The site on this DUF6950 family protein posed a problem of nonpolar recognition. A helix displayed isoleucine, leucine and alanine side chains beside a glycine-containing loop and a patch of valine and proline, so a binder had to rely largely on shape and hydrophobic contact. All structures were computed, and every binding outcome came from scoring those models rather than from measurement.

Target sequence: MADCSTGPHDHGAAEVVIDHVLAVMRGPIVMGVSDCCPAACDVFHRLHGVDPMAPLRGRYSTAIGAALIIARAGGFEALADDLAERAGLARCGWQPGALATAVMPTGPALVVGLDQPGWWAGRCEGGYQILRDVGRIWSKP

Starting nanobody: EVQLVESGGGLVQAGGSLRLSCVASGITIKNHFMAWYRQPPGNERDWVATIYLEDLNYADSVKGRFTVSRDNAKNTLYLQMNSLEPEDTATYYCWDYKYDIWGQGTLVTVSS

Residues were numbered sequentially along each chain, not by an antibody scheme. In the starting model, binder Phe33 in CDR1 lay across target Ile64, Ala67, Leu68 and Ala71. In CDR2, Thr50 met target Leu68 and Tyr52 met target Ile64. In CDR3, Trp95 covered target Ile70, Ala71 and Gly75, while Tyr97 reached target Ala67, Ile70 and Pro108. Framework Tyr37 hydrogen-bonded to the backbone of target Ala71, Trp47 rested on target Ala71 and Arg72, and Trp102 on target Gly74. Each mutant was compared with the baseline, the best design up to that point.

The first substitution, phenylalanine 33 to tyrosine, tended to worsen predicted binding. The mutant could not be placed reliably on the target. The added hydroxyl may have been poorly suited to the nonpolar helix face that phenylalanine had covered.

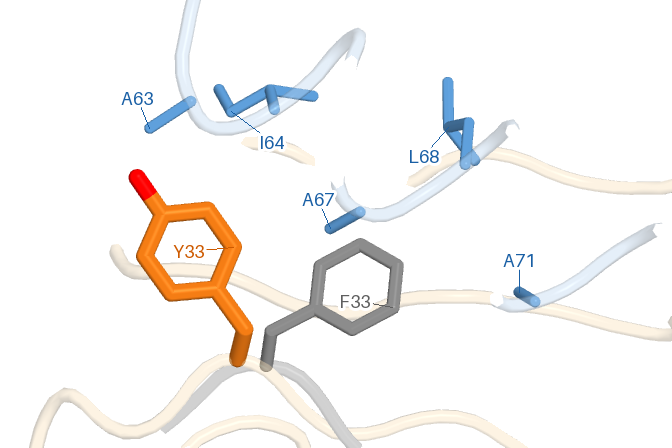
Phenylalanine 33 (gray) to tyrosine (orange) is shown with target Ile64, Ala67, Leu68 and Ala71 (blue). Each close-up shows one of several predicted models, with close polar atoms joined by dashes; a bond that most other predictions lack is treated as absent in the text.

Phenylalanine 33 to leucine with asparagine 57 to phenylalanine was predicted to weaken binding. Binder Asn57, in CDR2, had only grazed target Leu68 and Arg72. No dependable complex emerged, and the effects of removing one ring and adding another could not be separated.

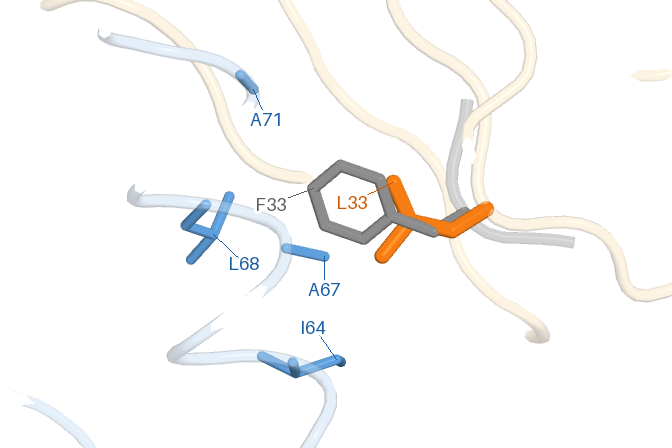
Phenylalanine 33 to leucine is shown with target Ile64, Ala67, Leu68 and Ala71.

The binder with aspartate 100 to serine was expected to bind about as avidly as the baseline, which was retained. This CDR3 position brushed target Phe76, Glu77 and Val103 as aspartate, and Phe76, Val103 and Pro108 as serine. Its charge apparently mattered little at such a peripheral contact.

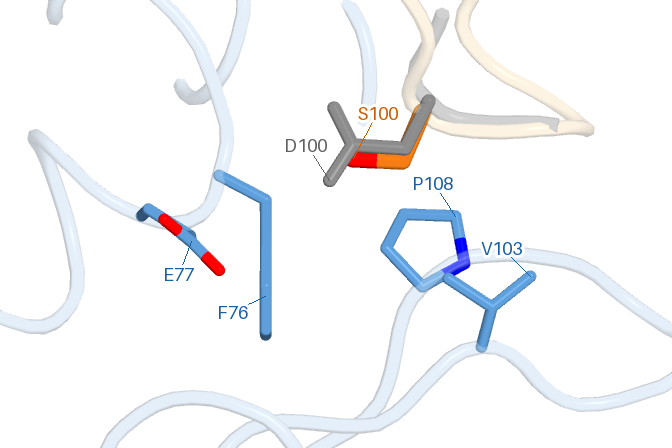
Aspartate 100 to serine is shown with target Phe76, Glu77, Val103 and Pro108.

Scoring of tyrosine 52 to histidine with tyrosine 99 to asparagine placed the modelled mutant above the baseline, and both substitutions were carried forward. Histidine kept the contact with target Ile64 using a smaller ring, while CDR3 position 99 still only skimmed target Val103. These unchanged contacts did not explain the gain, and neither substitution could be credited alone.

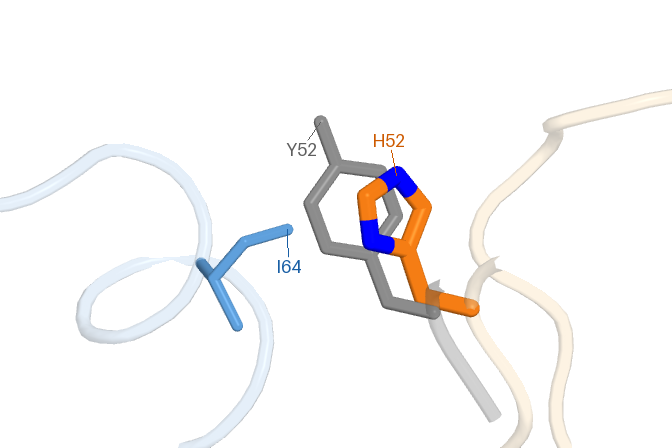
Tyrosine 52 to histidine is shown with target Ile64.

In the asparagine 57 to alanine mutant, predicted recognition of the target was far poorer than in the baseline. No reliable binding arrangement remained, which the marginal contact of Asn57 with target Leu68 did not account for. Its amide may have helped to shape the binder around CDR2.

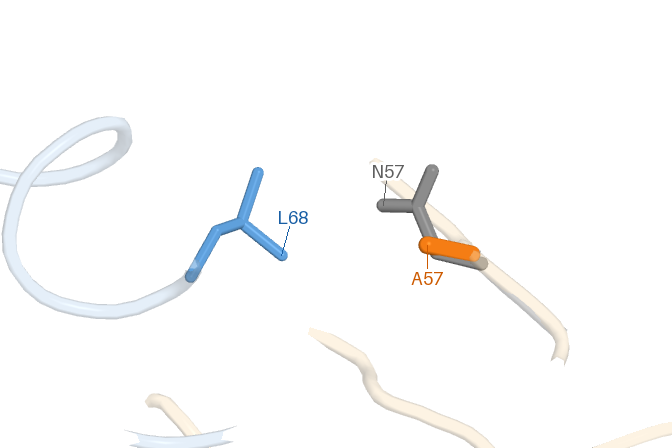
Asparagine 57 to alanine is shown with target Leu68.

Phenylalanine 33 to alanine with asparagine 57 to threonine greatly worsened computed binding. The binder's position became uncertain. A methyl group could hardly cover the helix from target Ile64 to Ala71 as the ring had, but the loss of binder Asn57 might also have been responsible.

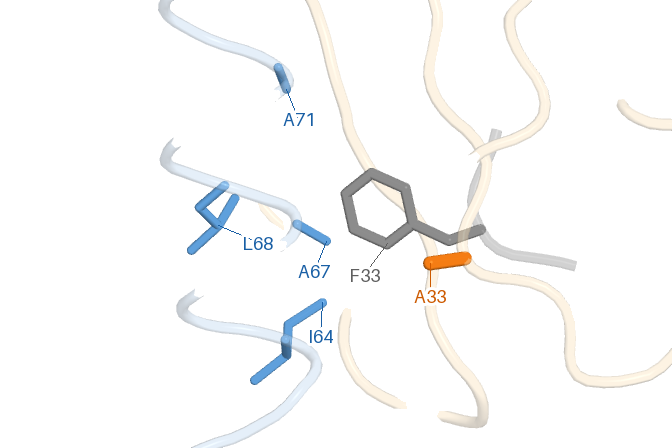
Phenylalanine 33 to alanine is shown with target Ile64, Ala67, Leu68 and Ala71.

Phenylalanine 33 to tyrosine with histidine 52 back to tyrosine was predicted to weaken binding sharply. Both replaced residues had rested against target Ile64, and the mutant gave no trustworthy complex. Two hydroxyl-bearing rings may have fitted poorly there, although their separate effects were unresolved.

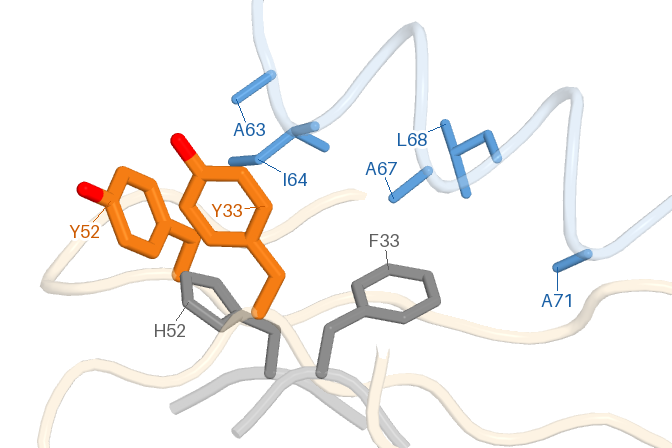
Phenylalanine 33 to tyrosine and histidine 52 to tyrosine are shown with target Ile64, Ala67, Leu68 and Ala71.

The binder with histidine 52 to leucine and lysine 98 to tryptophan was expected to bind far less avidly than the baseline. Binder Lys98, in CDR3, had lightly touched the target stretch from Val103 to Pro108. Without a settled orientation, added bulk there and the loss of the ring beside target Ile64 both remained possible causes.

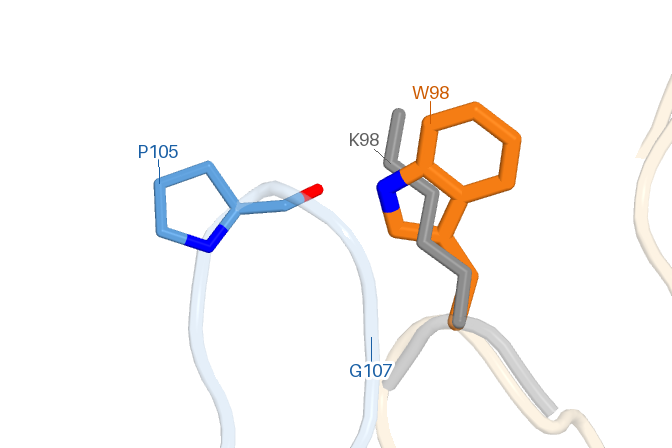
Lysine 98 to tryptophan is overlaid on the earlier design's pose, with target Pro105 and Gly107.

Scoring of phenylalanine 33 to tyrosine alone, now with binder His52 and Asn99 present, placed its predicted binding far below the baseline. Again no stable placement on the helix was predicted. The hydroxyl was thus enough to cause a large loss without the reversion at position 52.

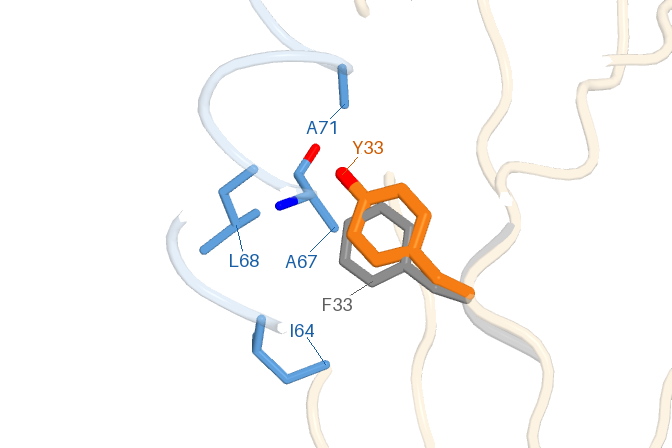
Phenylalanine 33 to tyrosine is overlaid on the earlier design's pose, with target Ile64, Ala67, Leu68 and Ala71.

In the tyrosine 97 to leucine mutant, modelled recognition was greatly improved, and this design became the baseline. Leucine lay against the same target residues as tyrosine had: Ala67, Ile70 and Pro108. A compact aliphatic side chain plausibly fitted this nonpolar patch better, with no hydroxyl to accommodate.

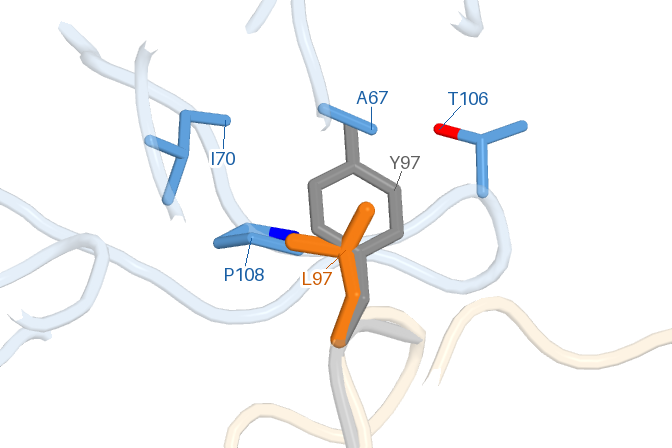
Tyrosine 97 to leucine is shown with target Ala67, Ile70, Thr106 and Pro108.

Asparagine 99 to tryptophan with aspartate 100 to valine tended to worsen predicted binding. Binder Asp100 by now rested on target Pro108, and valine kept that contact while also engaging target Val103. Tryptophan, like asparagine, only grazed Val103. The added hydrophobic contact brought no net benefit, perhaps because the large indole found little to cover.

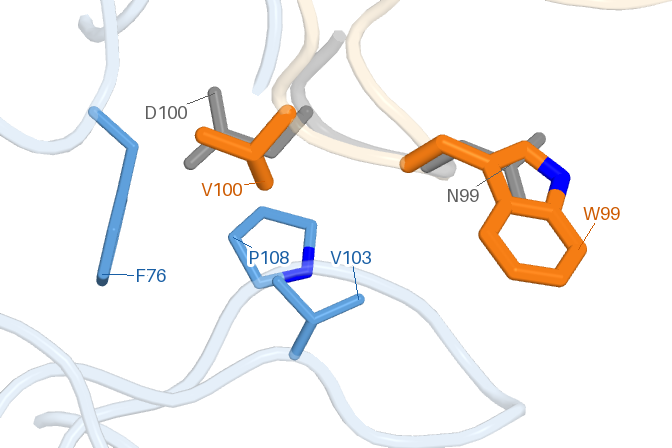
Aspartate 100 to valine and asparagine 99 to tryptophan are shown with target Phe76, Val103 and Pro108.

Leucine 53 to glutamate was predicted to strengthen binding and was carried forward. Neither residue at this CDR2 position made a consistent target contact, so the contacts offered no explanation. An indirect effect on loop conformation or overall charge was possible.

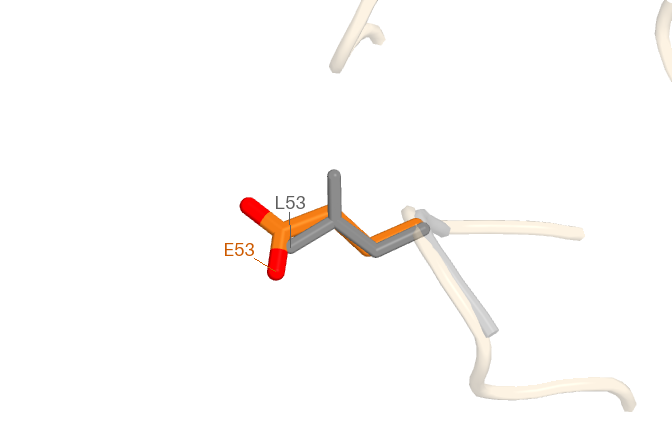
Leucine 53 to glutamate is shown, with no target residue close enough to draw.

The binder with lysine 98 to isoleucine was expected to bind about as avidly as the baseline, and the substitution was not kept. Isoleucine retained faint contacts with target Val103, Pro105, Gly107 and Pro108 and added equally faint ones with Met104 and Thr106. The positive charge appeared dispensable.

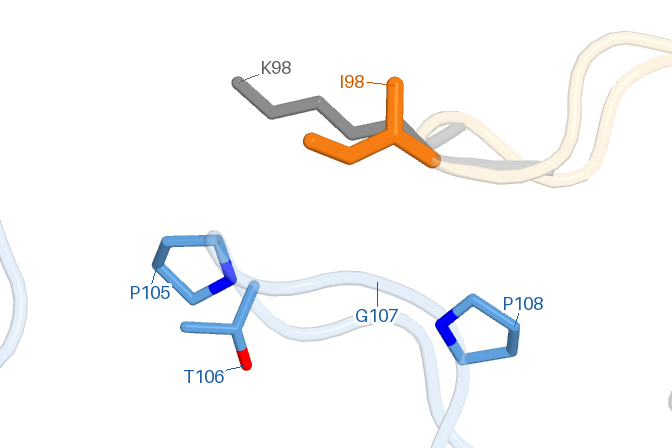
Lysine 98 to isoleucine is shown with target Pro105, Thr106, Gly107 and Pro108.

Scoring of phenylalanine 33 to isoleucine placed its computed binding far below the baseline. The ring had covered target Ala67, Leu68 and Ala71, whereas the mutant had no well-defined complex. Hydrophobicity alone seemed insufficient, possibly because a branched side chain could not reproduce the flat aromatic face.

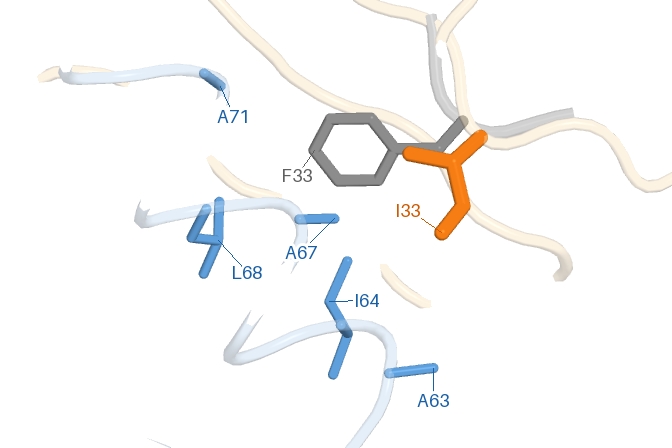
Phenylalanine 33 to isoleucine is shown with target Ile64, Ala67, Leu68 and Ala71.

In the mutant combining asparagine 57 to leucine with lysine 98 to arginine, predicted recognition was far poorer than in the baseline. Both original residues had touched the target only lightly, yet the mutant could not be positioned with confidence. The earlier alanine result pointed to the loss of Asn57, although arginine was not tested alone.

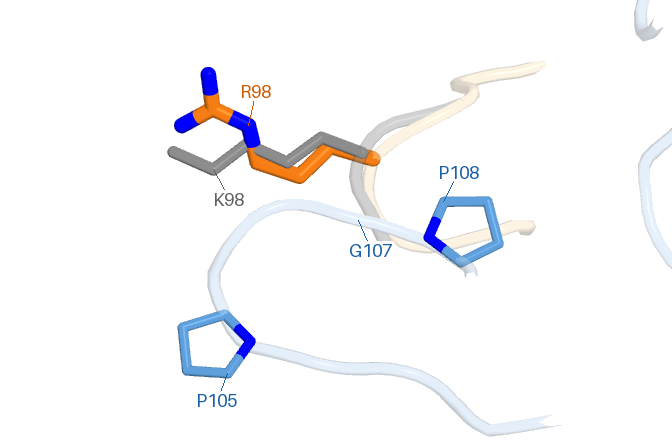
Lysine 98 to arginine is shown with target Pro105, Gly107 and Pro108.

Phenylalanine 33 to lysine greatly worsened modelled binding. No credible interface was obtained. A flexible, charged side chain was probably a poor partner for target Ala67, Leu68 and Ala71, which offered no countercharge.

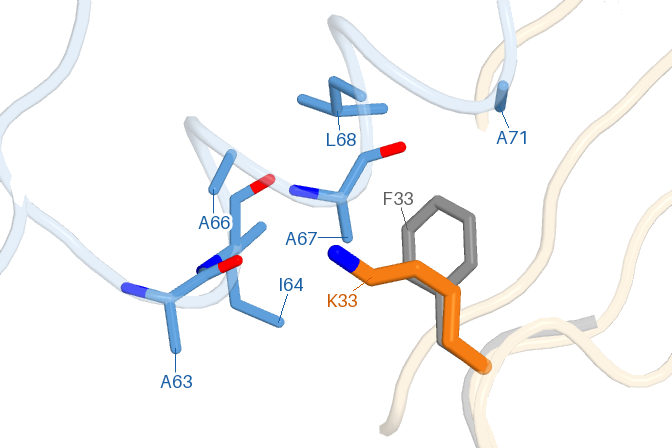
Phenylalanine 33 to lysine is overlaid on the earlier design's pose, with target Ile64, Ala67, Leu68 and Ala71.

Phenylalanine 33 to histidine with asparagine 99 to tyrosine was predicted to weaken binding severely. The mutant's contacts could not be assigned. A smaller, more polar ring may have suited the helix poorly, but restoring tyrosine near target Val103 could also have contributed.

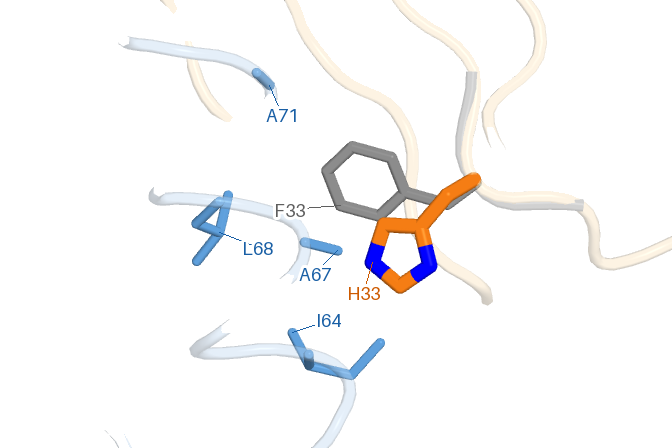
Phenylalanine 33 to histidine is overlaid on the earlier design's pose, with target Ile64, Ala67, Leu68 and Ala71.

The best design combined tyrosine 52 to histidine, leucine 53 to glutamate, tyrosine 97 to leucine and tyrosine 99 to asparagine. Its predicted binding was far better than that of the starting nanobody, and its interface was modelled with moderate confidence.

Final sequence: EVQLVESGGGLVQAGGSLRLSCVASGITIKNHFMAWYRQPPGNERDWVATIHEEDLNYADSVKGRFTVSRDNAKNTLYLQMNSLEPEDTATYYCWDLKNDIWGQGTLVTVSS

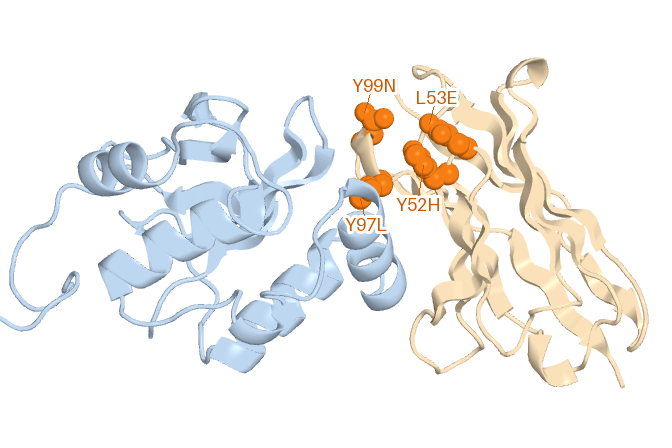
The final complex is shown with the target in pale blue, the binder in pale orange and the side chains that differ from the start as orange spheres.

Overall, the predictions favored close nonpolar coverage of the target helix. They preferred phenylalanine at binder position 33, over target Ala67, Leu68 and Ala71, and leucine rather than tyrosine at position 97, against target Ala67, Ile70 and Pro108. Binder Tyr37, with its hydrogen bond to the target backbone, and Trp47, Trp95 and Trp102 supplied further aromatic contacts but were never varied. At the margins, the models favored binder His52 and Asn99 as a pair, along with Glu53 away from the interface, and tolerated isoleucine at 98 or serine at 100 where tested. They argued against replacing Phe33, even with tyrosine, and against replacing Asn57 despite its slight contact. Tryptophan at 98 or 99 also appeared only in poorer mutants, although always alongside a second substitution.